# Point mutations in a minibinder against an ABC transporter ATP-binding protein

The target was an ABC transporter ATP-binding protein from Selenomonadaceae.

Target sequence: MSTKETVIAIAGVSCSRKGKKILEDVTLDVESGTVMGLLGPNGAGKTTLIRLVAGLARPDAGTIHVCGEDAAKRSVHFRRLIGLVPQENTLESELTVGESLLAYARLYGIKDAKEMVHQTAERYHLSDFLDKRPEEISGGMKRRAVIARAAMTDPAVLLLDEPSAGLDPDLRQEVWALIRKLRDAGKTLLLTTHYMEEAERLCGRIAFLRAGRLRALDTADGIRAAAGDAKDLEQAFLRLSHEEECS

Starting binder sequence: MSPEEEIAKELQELLELAEENPDSTEAVREILREFFRIFLRHDLSEEVIDLAWRIVRRIEELQQ

Here is the predicted structure of the unmutated complex.
């Protein structure tokens, strides 16, 4: 084993919903301090896998552990290991940004929750918006607040489901900058995306998921090299899919 | 009754409301409103936080 510790261990995971296979025999490890990208088309099973890792659902087969804790038991302790940023913005419309951070800090058992909120606001440049409700701030600031809220509790892993989906280019760049800040601080991240550039720019490792199966797992450079020195990930995955069909 | 015990009672009542109204979006909205207001008032013990997490889990199940 390397000196890096495995934070997320996904072993042989299969999952069906309403009789349809969504994931089939997925194995994937995420090491401490890395950014793992789960790349694939919409409908490939990415959100399902994120929900399984978060303990929000149970697999039909296989196991998932986060810091050695079994996700399928869905314990309260397990939940505190996870910071989840879902695809939809989830700021409570009736609360200010500051109130949302405070309630979250308390739900996660943070001592001196008010101080943590102020520190978080300074770190994520939210101080001027703490007394604002979601309707009073931009979509980019809402996304920043949700990411900051999830990161505030210093979870063992941050799970980001399509973090830049639906954002215009300027807002997408702001979200990417936040993710890079977390990466550069050594946080452990698992993010899902269908954008090849997002995976290539942000992720130290990329897991390509298609039709519920893991088709590739490497660095972006490794994937491109294995696909005959493809110019980008899109070309690489097209080439790798063609080779599989011919094999 | 101590403030902590009153909060636990309020949380238990919210959980019962969620369980009695599994398909009501109006009930879920009311539960979330009151749930967060509780958390704005006080730092809470681990026991009360564990109860609160049961409410969160129940709400997530209802929102499938």

Nothing here rests on measurement; every structure and outcome is a computed prediction.

## 1. V56->E

The verdict on V56->E was a predicted loss, and the starting design remained the reference. On binder helix 3, V56 had grazed target R79 and L107, whereas glutamate made no stable contact. Binder E60 gained a salt bridge to target R51, but binder W53 lost its hydrogen bond to the target L107 backbone. A charged group was probably a poor neighbour for that nonpolar leucine.

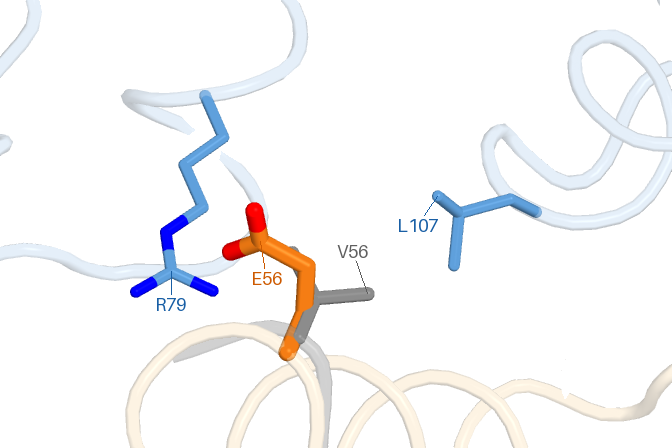
V56->E beside target R79 and L107, with the old side chain in gray, the new one in orange and target residues in blue. Throughout, dashed lines are the polar contacts of just the one model drawn; the discussion ignores those that don't recur across predictions.

## 2. L40->K

With L40->K, predicted target engagement fell far below that of the reference. On binder helix 2, L40 had packed against target E99 and L102 and formed a backbone hydrogen bond with target R106. The lysine variant could not be placed reliably, so its contacts were unknown. The cost of partly burying a charge may have outweighed any attraction to target E99.

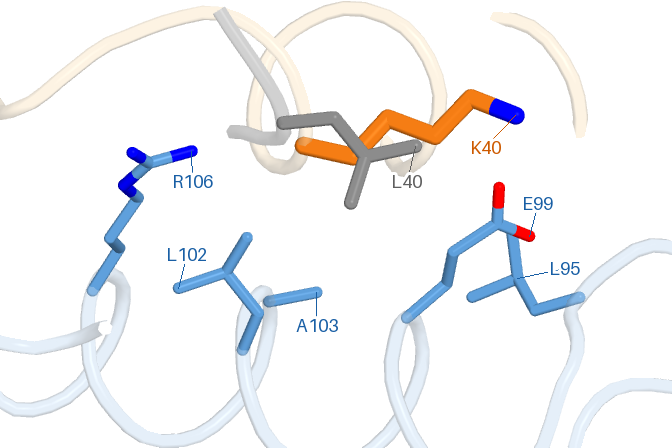
L40->K with target L95, E99, L102, A103 and R106.

## 3. L40->W

When L40->W was introduced into the reference, predicted binding declined sharply. No dependable binding arrangement emerged to compare with leucine's packing against target E99 and L102. Since tryptophan is largely nonpolar, the two variants at this position suggested that size and shape mattered as well as hydrophobicity. L40 was retained.

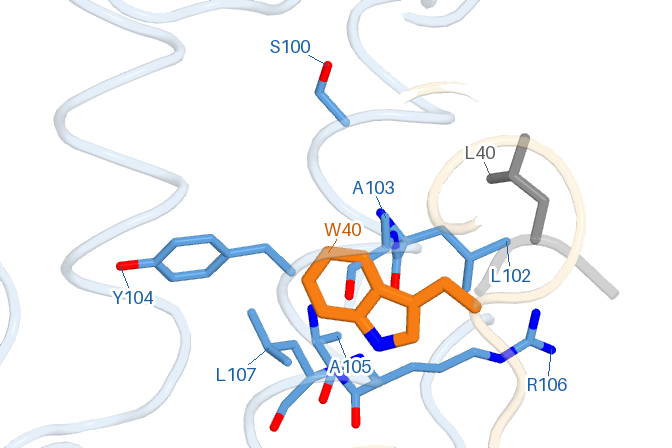
L40->W laid onto the earlier design's pose, with target residues including L102, A103, R106 and L107.

## 4. F35->V

F35->V was judged neutral in the prediction and was not kept. On binder helix 2, F35 had only brushed target L107, and the smaller valine made no lasting contact. Binder H42 and D43 lost their backbone hydrogen bond and salt bridge, respectively, to target R106, with no evident overall cost.

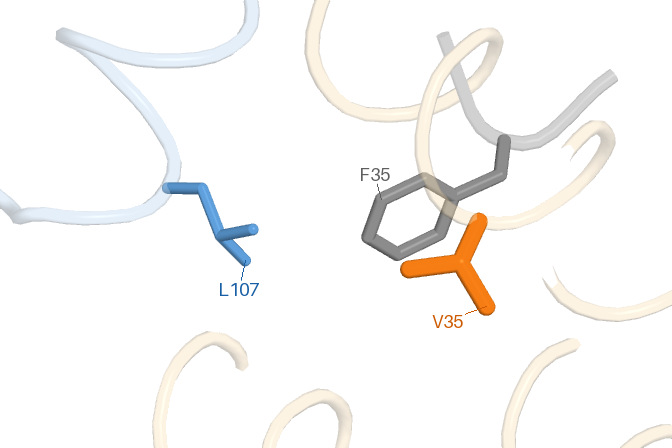
F35->V beside target L107.

## 5. R57->W

R57->W improved predicted target engagement, and the variant became the reference. On binder helix 3, R57 had hydrogen-bonded to the target R74 backbone, but had also held a positive charge near target R79. Tryptophan packed against target R74 instead. Relief of charge repulsion, together with a broad ring suited to lying against arginine, plausibly explained the gain. Elsewhere, binder E60 gained a salt bridge to target R51, while binder W53 lost its packing against target V76.

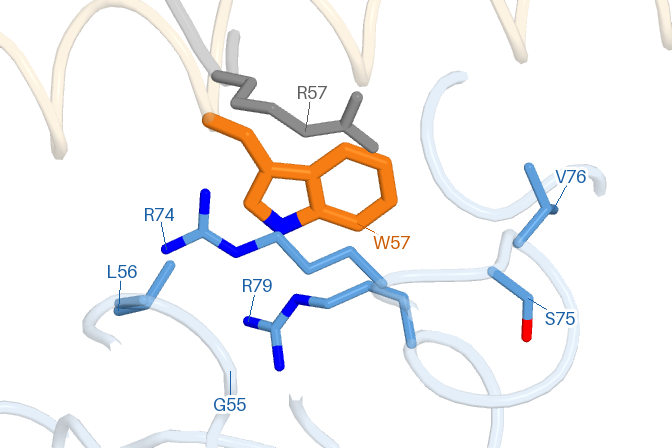
R57->W with target G55, L56, R74, S75, V76 and R79.

## 6. F36->Y

Predicted binding held steady when F36->Y was introduced, and the reference was unchanged. On binder helix 2, F36 had rested against target E92; tyrosine kept that contact and also reached target L95. Binder W57 gained packing against target L56, while binder R37 lost its salt bridge to target E94. The site appeared to accept either aromatic ring.

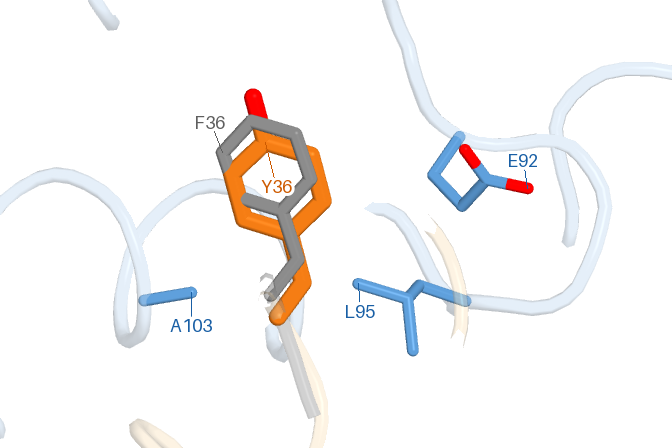
F36->Y with target E92, L95 and A103.

## 7. R41->K

The predicted verdict on R41->K was neutral, and arginine stayed. Both side chains at this binder helix 2 position were positive and only skimmed target R106, consistent with a peripheral role. The salt bridge from binder R37 to target E94 again disappeared without a net penalty.

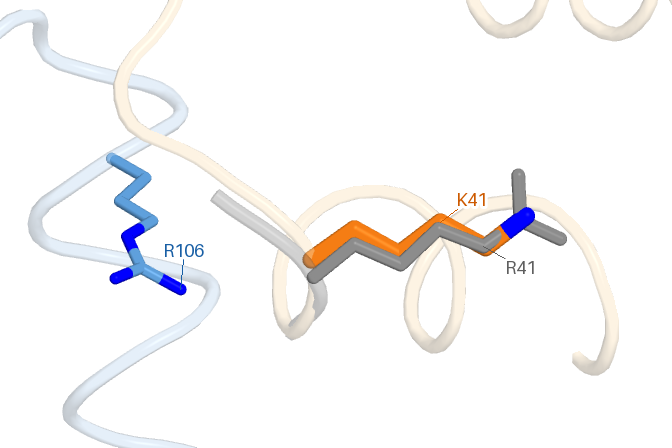
R41->K beside target R106.

## 8. E46->N

Modelled engagement with E46->N was comparable to that of the reference, and the mutation was not adopted. E46, on binder helix 3, had formed a salt bridge with target R80 in the starting design but had no persistent contact in the current reference. Asparagine had none either, so removing the charge probably sacrificed little.

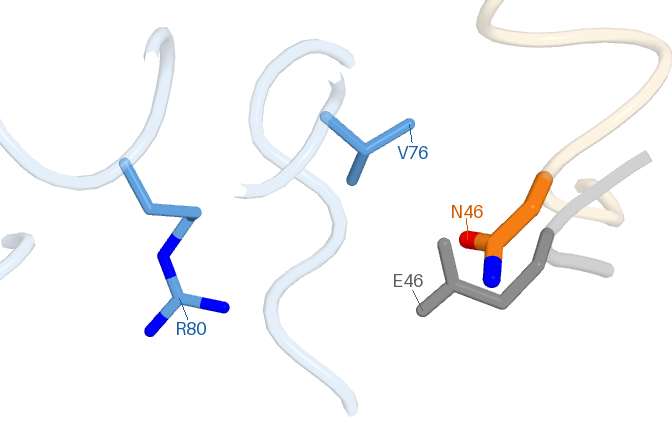
E46->N with target V76 and R80.

## 9. R33->Y

When R33->Y was introduced, predicted binding stayed about level, and the reference stood. On binder helix 2, R33 had both packed against target E94 and formed a salt bridge with it. Tyrosine gave up the charge pairing but lay against target E94 and L95. Binder R37 also lost its bridge to target E94, while binder W57 gained contact with target L56. Added packing may have offset the lost electrostatic attraction.

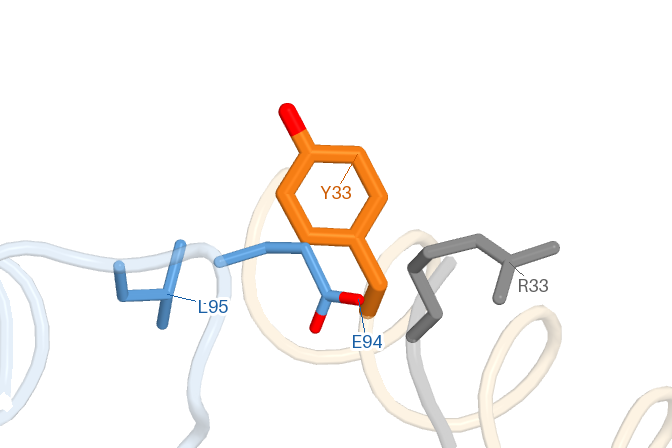
R33->Y with target E94 and L95.

## 10. E61->Q

E61->Q registered as a predicted loss and was discarded. On binder helix 3, E61 had formed a salt bridge with target R74, whereas glutamine found no stable partner. Because the two side chains are similar in size, the missing negative charge was the likely cause.

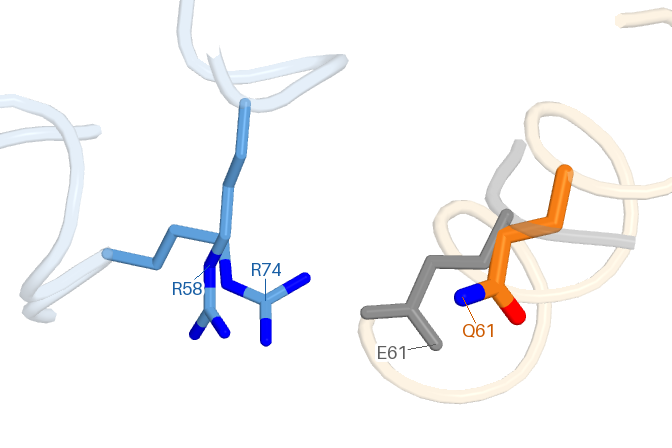
E61->Q with target R58 and R74.

## 11. F36->V

F36->V reduced predicted engagement relative to the reference, so F36 stayed. Valine packed against target L95 in place of the ring's contact with target E92. Binder R33 gained a salt bridge to target E92 but stopped packing against target E94, to which binder R37 also lost its bridge. Given the tolerance for tyrosine, the position seemed to need more bulk or reach than valine offered.

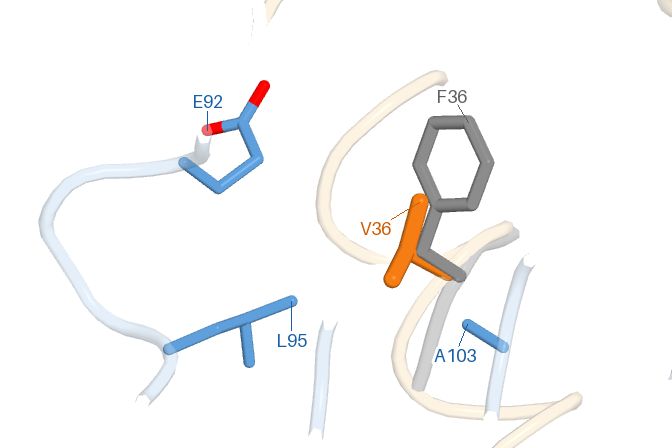
F36->V with target E92, L95 and A103.

## 12. Q64->T

With Q64->T in place, computed binding was essentially unchanged, and the mutation was not kept. The binder's C-terminal Q64 had lightly touched target R17, R51, L56 and A57, and threonine made similarly faint contact with target R17, K18 and R51. This loose association probably explained the tolerance, although binder L40 lost its packing against target L102.

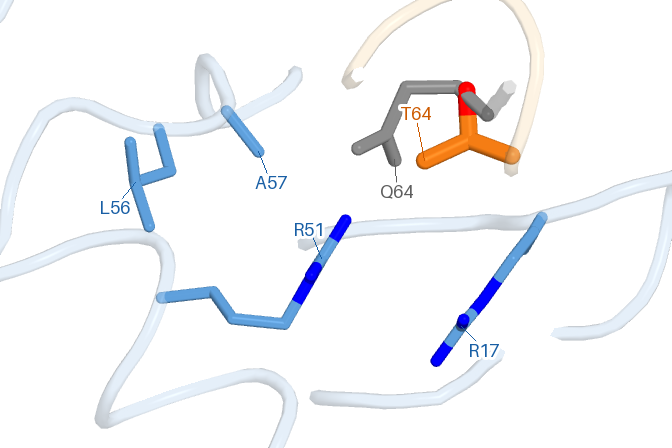
Q64->T with target R17, R51, L56 and A57.

## 13. L32->K

The verdict on L32->K was a predicted gain, and it joined R57->W in the reference. On binder helix 2, L32 had made no consistent target contact, whereas lysine just reached target E92. Binder W57 gained packing against target L56, and binder E60 a backbone hydrogen bond with target R51. Binder H42 lost its backbone hydrogen bond to target R106, and binder E61 its salt bridge to target R74. Attraction between lysine and glutamate may have helped, but these mixed changes did not fully explain the result.

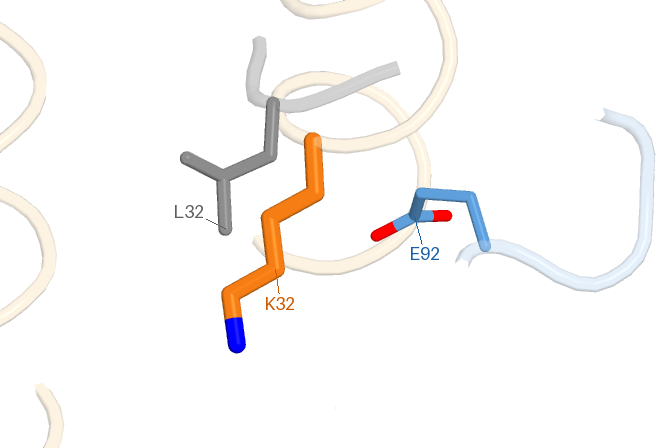
L32->K beside target E92.

## 14. A52->G

Predicted engagement was lower with A52->G than with the reference, and alanine was retained. On binder helix 3, A52 had made marginal contact with target L107, which glycine lost. New packing of binder F36 against target Y104 and binder D50 against target V76 did not compensate. The contacts explained little; glycine's flexibility may have destabilized the helix.

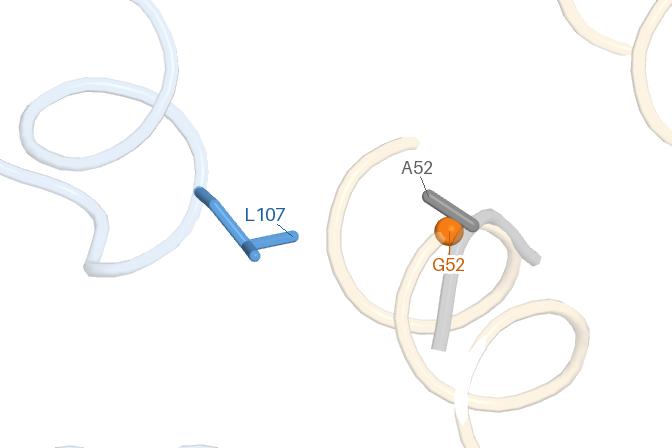
A52->G beside target L107.

## 15. W53->M

When W53->M was introduced into the reference, predicted binding improved, and the mutation was kept. On binder helix 3, W53 had packed against target R79, L107 and Y108 and hydrogen-bonded to the target L107 backbone. Methionine lost that bond, kept the packing and added target V76.

The binder also shifted, bringing its K32, F36 and L40 against target E92, A103 and L95, respectively. Binder F35 and W57 stopped packing against target L107 and L56, respectively, and binder D50 lost a salt bridge to target R79. The slimmer, more flexible methionine may have let the helices settle into a better fit.

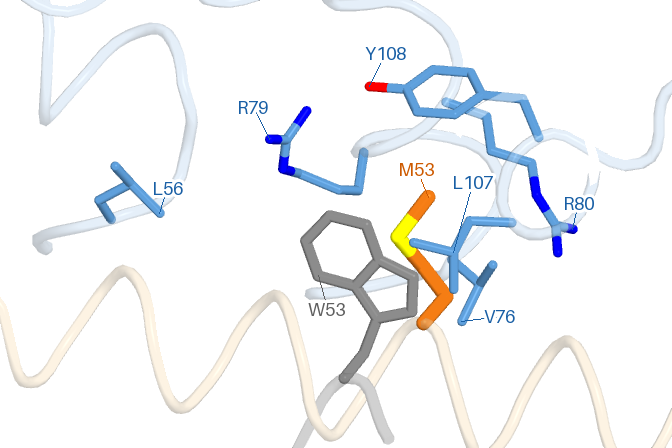
W53->M with target L56, V76, R79, R80, L107 and Y108.

## Final design and target preferences

The best design carried L32->K + W53->M + R57->W and was predicted to be far better than the start, with a confidently modelled interface.

Final binder sequence: MSPEEEIAKELQELLELAEENPDSTEAVREIKREFFRIFLRHDLSEEVIDLAMRIVWRIEELQQ

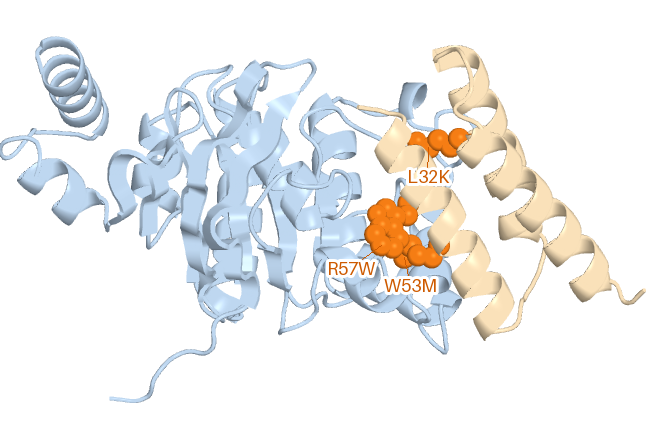
The whole final complex, with the target in pale blue, the binder in pale orange and side chains that differ from the start as orange spheres.

The predictions favored a nonpolar centre, with binder F36, F39, L40, I49, M53 and V56 covering a surface that included target L95, A103, L107 and Y108. Among the side chains tried, the binder did best with an aromatic ring at 36, leucine at 40 and methionine at 53. Binder F39 and I49 were never mutated, so their roles rested on contacts alone.

Around that centre, the predictions favored complementary charge. Binder K32 and R33 paired with target E92 and E94, although tyrosine served about as well at 33. Binder D43, D50, E60 and E61 paired with target R106, R80, R79 and R74, respectively. At binder position 57, near target R74 and R79, tryptophan was preferred to another arginine. Binder positions 35, 41, 46 and 64 tolerated the mutations tried without benefit.

The predictions argued against glutamate at binder position 56, valine at 36, glycine at 52, removal of the charge at 61 and, most strongly, lysine or tryptophan at 40.